Researcher: The target is a bacterial cupin type-2 domain-containing protein: MELKHFPAVDAVTFDSDKVKGVSGRVLIGKDDGAGHFCMRLFEIEPGGYTPRHSHDWEHEMFFHQGEGEVLGNGAWNAVRPGSVIYMPGGEEHQIRNTGTTPLVVVCLVPSFAPEM

The starting antibody Fv is: VH: EVQLLESGGGLVQPGGSLRLSCAASGFLLRQYDMSWVRQAPGKGLEWVSSILAIGDVEYYADSVKGRFTISRDNSKNTLYLQMNSLRAEDTAVYYCARIKRLKNKKFGYFDVWGQGTTVTVSS VL: QAVLTQPASLSASPGASASLTCTLRSGISVGDYYIYWYQQKPGSPPQYLLRYYSDSNKQQGSGVPSRFSGSKDASANAGILLISGLQSEDEADYYCMINHGNATVFGGGTKLTVL

Backbone model:
């Protein structure tokens, strides 16, 4: 059994033309013996955003803290703590923080996808 | 078998352009961070550019910023380096390399290398 | 000032040890970095050897002999590649590497001659 407290897991920060104010953590992945899916956590600063992109694997998302919007099916959709999303493979998506506090999302991907 | 094969090198005049290609086999390119590393004749290794799997985020060495563009075409499983405004100091063997990223680090190390393609910038 | 500095050449006898240094510039500390090492033989691309952060956080590349090892000399602000029991096949160029900011940086390389 692997038991962790997510703030103690090291984060990587990203900031470029395509991604702003994002930090990511692989919480549970291949190095922990997980062979089927990878659990990541992203923190997005106010005004920040993830890349706008598509790929052939899905996401399952759970919004832990904060408020923001998710691009899916050509439209922006409001999210808040407790929001859950299935993002199909091939669908263009992006997460943006339209609130005033950090937006925190748990994101699962299949083990064949990049962990970060 | 995991392989990288570079092509597109050649002789070009200063100020000219070239596009290098790197065909990947044995793995899905979109799942990995990738890099170009060059080596001038008789000189050491110089990192040129990297592209991350997350959002195709791009990084460049200061010596090539504004002149070179890294990209990839996932449908062709191919990495590219567009080189514009070429200078004599860009003369080198250009290697394509796959990055093995460390857990929860932005970068890692180069675990798979191609054989290289030679670019010569000369009048 | 170069971020990483390596001596241009080093010679050692078969069976002896070679200690290759990779010195970080002033303003950055070797204690904060993974130090990666690569070997390059003539006419071939480089090959990953190993990385070293600390004795509890290091990794040997697949198929790399245990006589290759990494360490750090904090007083010299340097990473060290130790090659013990030198063999003629160890004659090669050796590069250190770090990830610094948003860049990957190589040292200038050391040509190791075994004679």
């Amino acid at each position: 059994m692997e038991l962790k407290h997510f703030p103690a897991v090291d984060a990587v920060t990203f900031d470029s033309d395509k991604v702003k104010g994002v930090s990511g953590r692989v919480l549970i992945g291949k190095d922990d013996g997980a062979g089927h899916f990878c659990m990541r956590l992203f923190e997005i600063e106010p005004g920040g955003y993830t890349p706008r992109h598509s790929h052939d694997w899905e996401h399952e998302m759970f919004f832990h803290q904060g408020e923001g919007e998710v691009l899916g099916n050509g439209a922006w959709n409001a999210v808040r703590p407790g929001s859950v999303i299935y993002m199909p493979g091939g669908e263009e998506h992006q997460i943006r923080n339209t609130g005033t506090t950090p937006l925190v999302v748990v994101c699962l991907v299949p083990s064949f996808a990049p962990e970060m | 078998e995991v392989q990288l094969l570079e092509s597109g090198g050649g002789l070009v005049q200063p100020g000219g352009s070239l596009r290098l290609s790197c065909a990947a086999s044995g793995f899905l390119l979109r799942q990995y961070d990738m890099s170009w590393v060059r080596q001038a004749p008789g000189k050491g290794l110089e990192w040129v550019s990297s592209i991350l799997a997350i959002g195709d985020v791009e990084y460049y060495a200061d010596s090539v910023k504004g002149r070179f563009t890294i990209s990839r075409d996932n449908s062709k499983n191919t990495l590219y380096l567009q080189m514009n405004s070429l200078r004599a100091e860009d003369t080198a063997v250009y290697y394509c390399a796959r990055i093995k990223r460390l857990k929860n680090k932005k970068f890692g190390y180069f675990d798979v290398w191609g054989q290289g393609t030679t670019v010569t910038v000369s009048s | 000032q170069a971020v990483l500095t390596q001596p241009a050449s080093l010679s050692a006898s078969p069976g002896a040890s070679a200690s290759l240094t990779c010195t970080l510039r002033s303003g950055i500390s070797v204690g904060d970095y993974y130090i990666y090492w690569y070997q390059q033989k003539p006419g071939s691309p480089p090959q990953y050897l190993l990385r070293y952060y600390s004795d509890s956080n290091k990794q040997q590349g697949s198929g790399v002999p245990s006589r290759f090892s990494g360490s750090k000399d904090a007083s010299a602000n340097a990473g060290i590649l130790l090659i013990s029991g030198l063999q003629s096949e160890d004659e090669a160029d050796y590069y250190c590497m770090i990830n610094h900011g948003n860049a990957t940086v190589f040292g200038g390389g050391t040509k190791l001659t075994v004679l």

Where do they meet?

Modeller: The site spans target strands carrying Val12, Phe14, Val26 and Phe42, helical Asp31 and Asp32, and loops including Lys18, Trp57 and Met116. Binder residues are marked HC or LC for heavy or light chain, unmarked residues are the target's, and each chain is numbered sequentially. All structures and outcomes here are computed, not measured.

Researcher: HC Ile54, in CDR-H2, rests against Phe14 and Met116. How does HC Ile54Phe affect recognition?

Modeller: Predicted recognition improves greatly, making this the working design. The ring keeps both contacts and reaches Phe42 and Pro51, while its backbone hydrogen-bonds to that of Met116. It probably fills this hydrophobic pocket more completely.

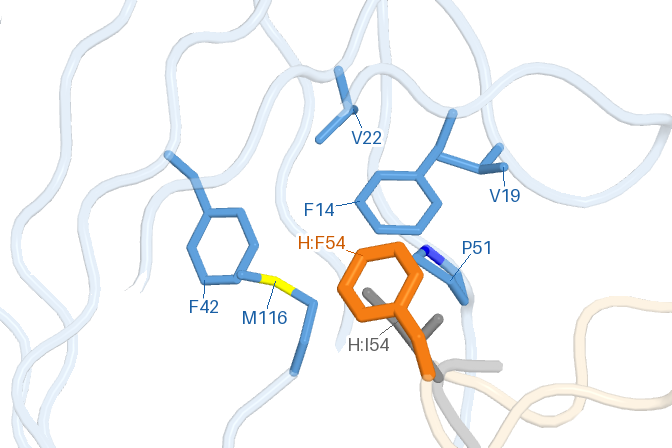
HC Ile54Phe near Phe14, Phe42, Pro51 and Met116, with the old side chain gray, the new orange and target residues blue. These views use one predicted model apiece and draw its polar contacts as dashes; some don't hold up in repeat predictions, and the text doesn't count them.

Researcher: HC Arg30, in CDR-H1, lies against target Asp56 and Trp57, forming a salt bridge with the aspartate. Does HC Arg30Lys improve affinity?

Modeller: No, predicted affinity is about level, so the working design stays. Lysine retains the bridge and the Trp57 contact, suggesting either positive side chain serves.

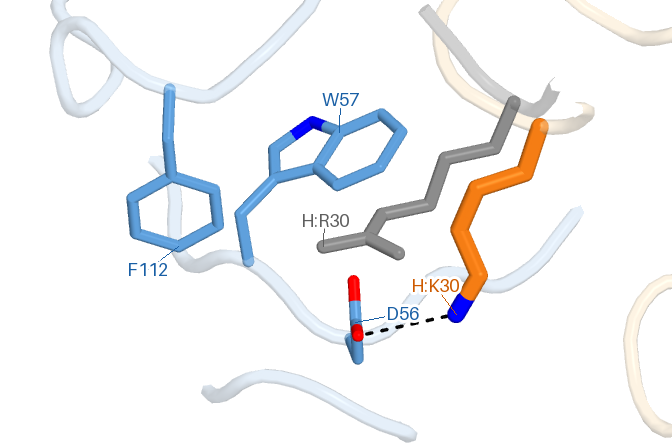
HC Arg30Lys beside target Asp56, Trp57 and Phe112.

Researcher: In CDR-H3, HC Arg101 contacts Met116, while HC Lys106 touches Val12 and hydrogen-bonds to the Thr13 backbone. Should HC Arg101Leu/Lys106Leu bind better or more poorly?

Modeller: Much poorer binding is expected. HC Leu101 has no lasting target contact, and HC Leu106 meets Val12 and Phe14 without the hydrogen bond. This round alone cannot separate their effects.

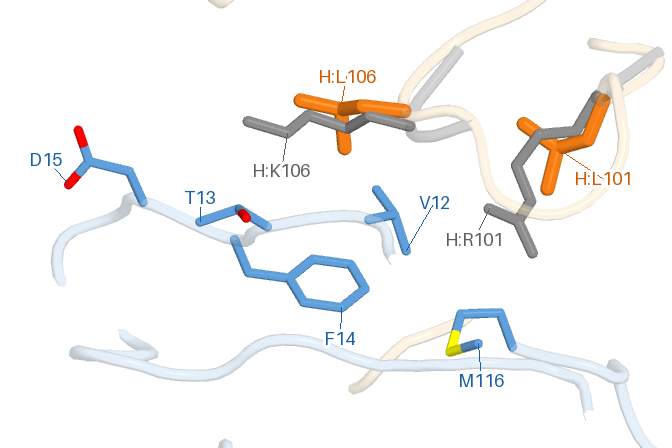
HC Arg101Leu/Lys106Leu with Val12, Thr13, Phe14 and Met116.

Researcher: HC Phe54 sits among Phe14, Phe42, Pro51 and Met116. Explain what HC Phe54Leu does.

Modeller: It impairs modelled binding. Leucine loses Phe42 and the backbone bond to Met116, although HC Arg101 gains a hydrogen bond to that backbone. A smaller aliphatic group apparently fills the pocket less well.

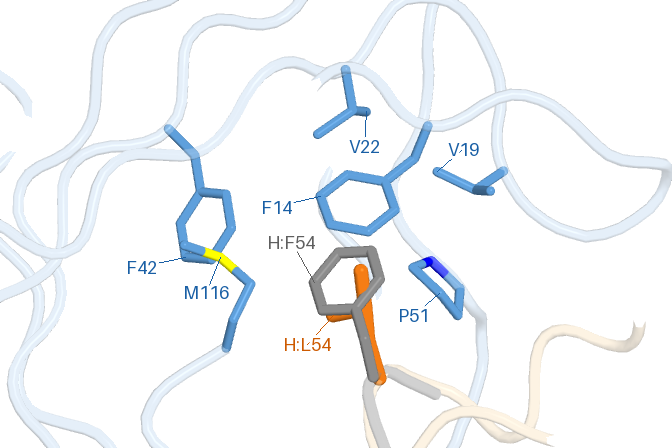
HC Phe54Leu among Phe14, Phe42, Pro51 and Met116.

Researcher: HC Gly55, in CDR-H2, grazes Lys18, Pro51 and His53. Is binding preserved with HC Gly55Leu?

Modeller: No, it is predicted to fall sharply. The binder cannot be placed reliably, so new contacts are unknown. The loop may need glycine's small size or backbone flexibility.

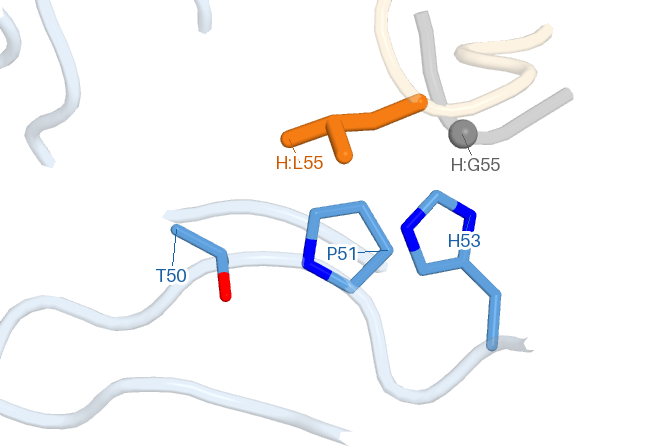
HC Gly55Leu near Thr50, Pro51 and His53.

Researcher: HC Glu58, also in CDR-H2, forms a salt bridge with Lys18. What does HC Glu58Leu do to recognition?

Modeller: Computed recognition suffers. Leucine finds no stable partner, and losing the charge pair is the likely cost.

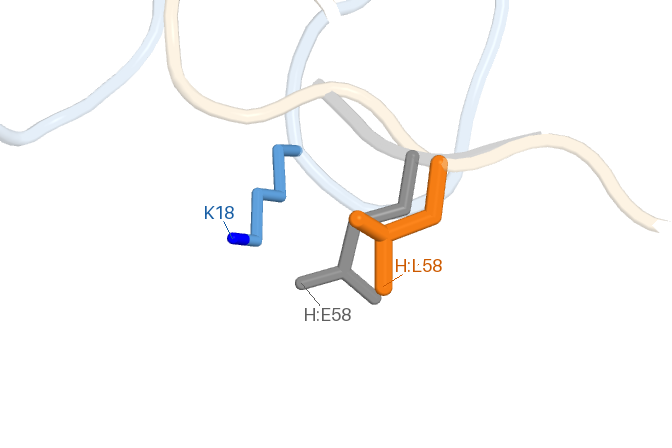
HC Glu58Leu beside Lys18.

Researcher: Neighbouring HC Val57 leans on Val19. Does HC Val57Thr raise affinity?

Modeller: No, predicted affinity drops. Threonine only brushes Ser16 and Val19. It resembles valine in shape, but its hydroxyl probably suits this nonpolar contact less well.

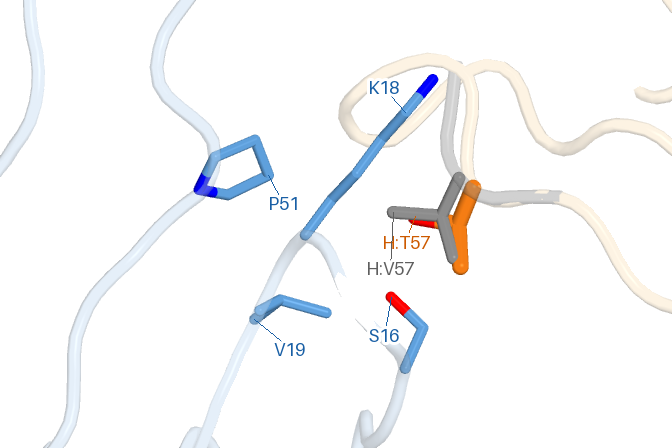
HC Val57Thr near Ser16 and Val19.

Researcher: HC Phe54 occupies its pocket. HC Lys103, in CDR-H3, touches Val26 and Asp31 and pairs with Asp32, close to the like-charged Lys4. Should HC Phe54Ile/Lys103His bind better or more poorly?

Modeller: Far poorer binding is expected, with no dependable bound arrangement. Restoring isoleucine undoes the first round's large gain, which could suffice as an explanation. Histidine's own effect is unresolved.

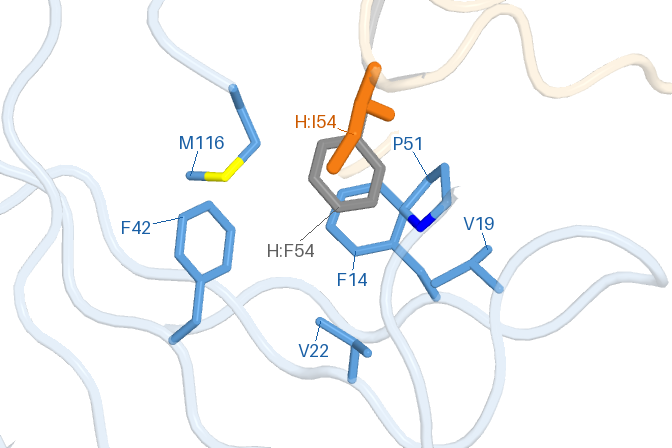
HC Phe54Ile among Phe14, Phe42, Pro51 and Met116.

Researcher: HC Arg30 engages target Asp56 and Trp57, while HC Tyr59, in CDR-H2, skims Phe14, Asp15 and Ser16. Explain the effect of HC Arg30Lys/Tyr59Arg.

Modeller: It weakens predicted binding. HC Lys30 keeps both partners, but HC Arg59 holds none, and added packing by HC Gln31 and HC Phe54 does not compensate. Since HC Arg30Lys alone is about neutral, replacing the tyrosine is probably responsible.

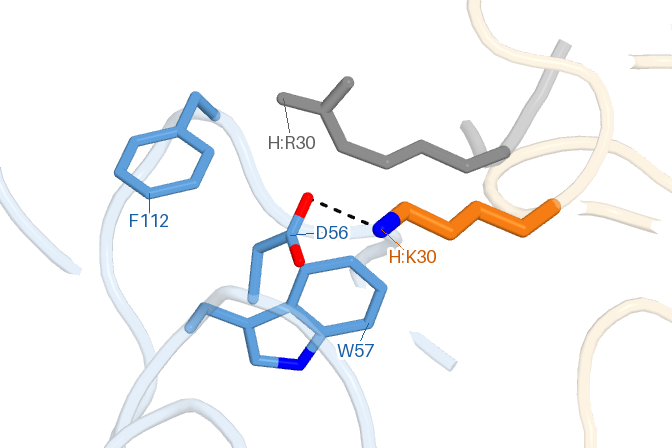
HC Arg30Lys with target Asp56, Trp57 and Phe112.

Researcher: HC Lys106 contacts Val12 and the Thr13 backbone. Is binding preserved with HC Lys106Leu alone?

Modeller: Preserved and improved in the prediction, so the mutation joins the working design. Leucine lies against Val12 and Phe14, and this hydrophobic packing seems to outweigh the lost hydrogen bond. That points to HC Arg101Leu as the harmful part of the earlier pair.

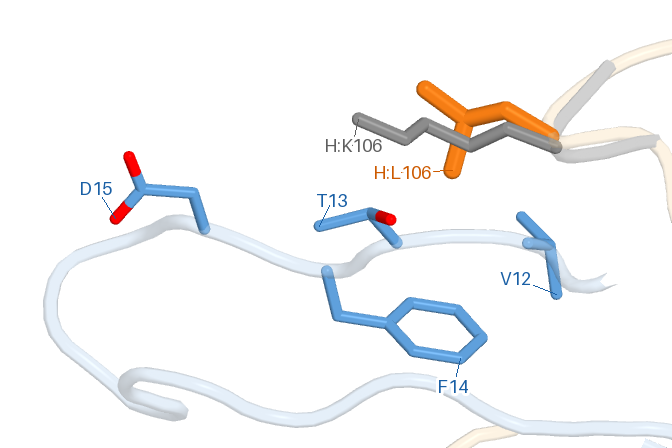
HC Lys106Leu beside Val12, Thr13 and Phe14.

Researcher: HC Gln31, in CDR-H1, hydrogen-bonds to the Phe112 backbone and touches Pro114. HC Asn104, in CDR-H3, bonds to the backbones of Asp10 and Val26 and contacts Arg25. How does HC Gln31Phe/Asn104Ile affect recognition?

Modeller: Predicted recognition suffers badly, and no trustworthy placement emerges. Neither new side chain can form those hydrogen bonds, a plausible cause, though neither mutation can be singled out.

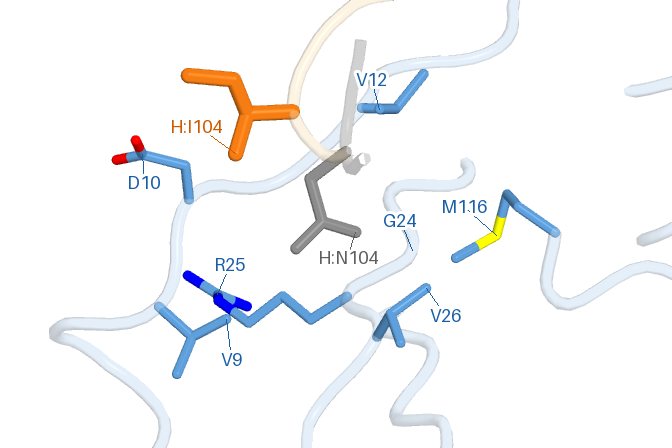
HC Asn104Ile near Asp10, Arg25 and Val26.

Researcher: HC Val57 touches Val19. Does HC Val57Met improve affinity?

Modeller: No, computed affinity drops. Methionine reaches Phe14, Ser16 and Val19, and LC Asn102 gains a hydrogen bond to Asp15. These contacts do not explain the decline; perhaps compact valine supports the loop better.

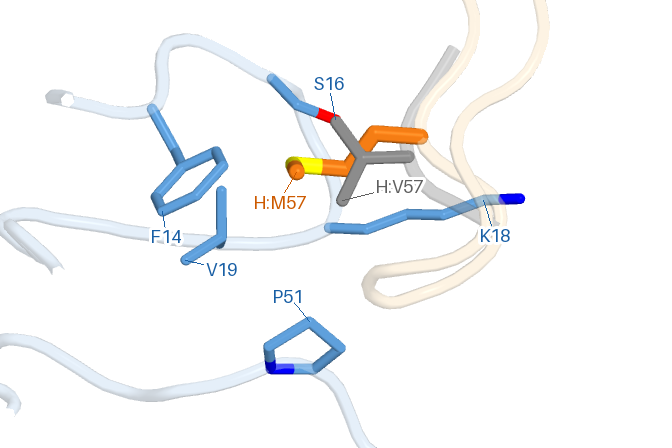
HC Val57Met with Phe14, Ser16 and Val19.

Researcher: At that same Val19 contact, should HC Val57Ser bind better or more poorly?

Modeller: Poorer binding is expected. Serine hydrogen-bonds to Ser16 but gives up Val19, which HC Phe54 now touches, and HC Asp56 loses its backbone hydrogen bond to Lys18. Together, the substitutions suggest a preference for a compact, nonpolar side chain.

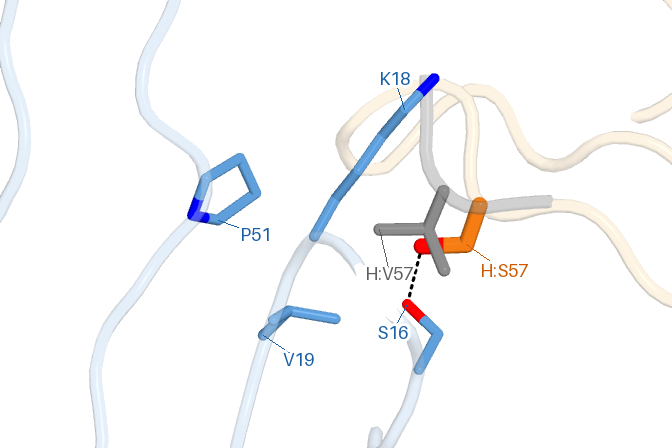
HC Val57Ser near Ser16, Lys18 and Val19.

Researcher: HC Gly55 lies just within reach of Lys18, Pro51 and His53. Explain what HC Gly55Arg does.

Modeller: It severely impairs predicted binding and leaves the binder's position uncertain. Charged arginine fares like nonpolar leucine, so crowding or backbone strain seems likelier than charge as the cause.

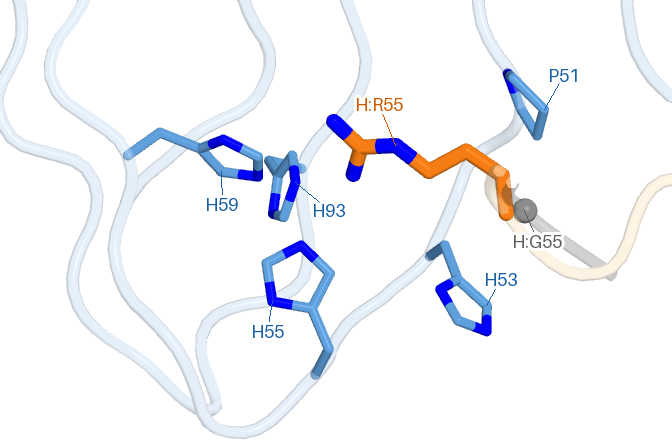
HC Gly55Arg near Pro51, His53, His55, His59 and His93.

Researcher: HC Arg30 now rests on Trp57, while HC Lys103 touches Val26 and pairs with Asp32, near Lys4. Is binding preserved with HC Arg30Phe/Lys103Arg?

Modeller: Yes, and it is predicted to improve, so both mutations enter the working design. HC Phe30 meets Trp57, Phe112 and Pro114. HC Arg103 stays by Val26 and Lys4 but forms salt bridges with Asp31, Asp32 and Glu115. Aromatic packing, arginine's broader charged group, or both may account for the gain.

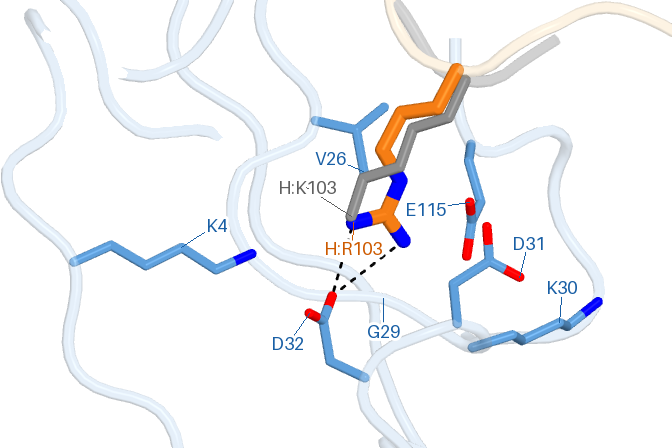
HC Lys103Arg with Lys4, Val26, Asp31, Asp32 and Glu115.

Researcher: HC Tyr59 lightly contacts Phe14, Asp15 and Ser16, and HC Asn104 bonds to the Asp10 and Val26 backbones. How does HC Tyr59Leu/Asn104Ala affect recognition?

Modeller: Modelled recognition suffers greatly. HC Leu59 merely grazes Ser16, and HC Ala104 touches Asp10 without either hydrogen bond. The links from HC Asp56 to Lys18 and HC Arg103 to Glu115 also disappear. Losing asparagine's bonds plausibly matters, but either mutation could contribute.

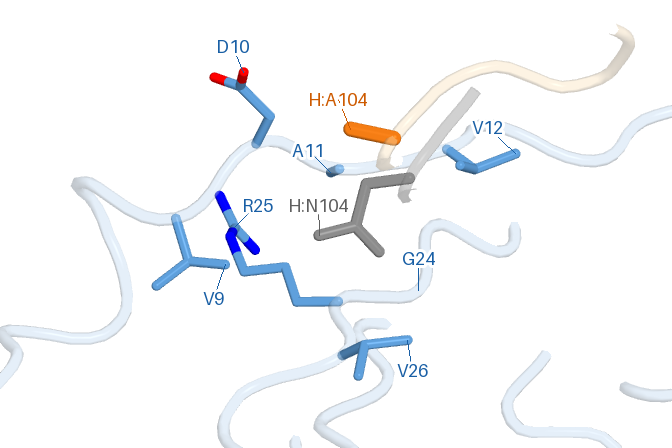
HC Asn104Ala beside Asp10, Arg25 and Val26.

Researcher: Which design ranks best overall?

Modeller: HC Arg30Phe/Ile54Phe/Lys103Arg/Lys106Leu, which has a confidently modelled interface and is predicted to bind far better than the start: VH: EVQLLESGGGLVQPGGSLRLSCAASGFLLFQYDMSWVRQAPGKGLEWVSSILAFGDVEYYADSVKGRFTISRDNSKNTLYLQMNSLRAEDTAVYYCARIKRLRNKLFGYFDVWGQGTTVTVSS VL: QAVLTQPASLSASPGASASLTCTLRSGISVGDYYIYWYQQKPGSPPQYLLRYYSDSNKQQGSGVPSRFSGSKDASANAGILLISGLQSEDEADYYCMINHGNATVFGGGTKLTVL

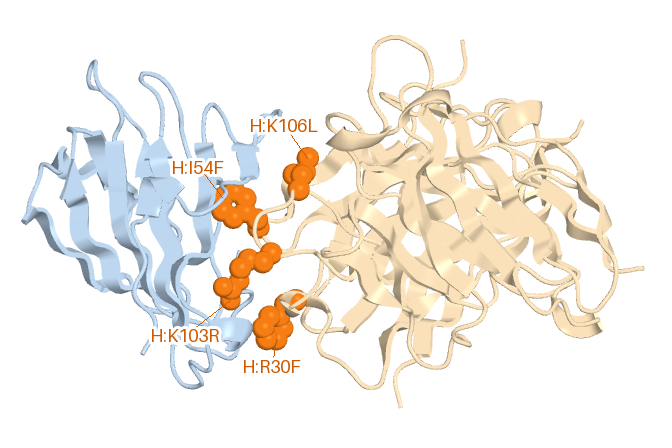
The final complex, target pale blue and binder pale orange, with side chains that differ from the start as orange spheres.

Researcher: What does this target want from a binder?

Modeller: The predictions favor hydrophobic packing by the heavy-chain loops: aromatic HC Phe54 between Phe14, Phe42, Pro51 and Met116, HC Leu106 against Val12 and Phe14, and compact HC Val57 on Val19. HC Phe30 by Trp57 and HC Arg103 at the acidic patch are favored as a pair.

They also favor keeping HC Gly55 small, HC Glu58 acidic for Lys18, HC Arg101 against Met116, and probably HC Tyr59. The amides of HC Gln31 and HC Asn104, which bond to target backbone, look worth retaining, though that evidence comes from paired mutations. They disfavor bulk at HC 55, aliphatic replacements at HC 54, polar or longer side chains at HC 57, and leucine at HC 58 or HC 101.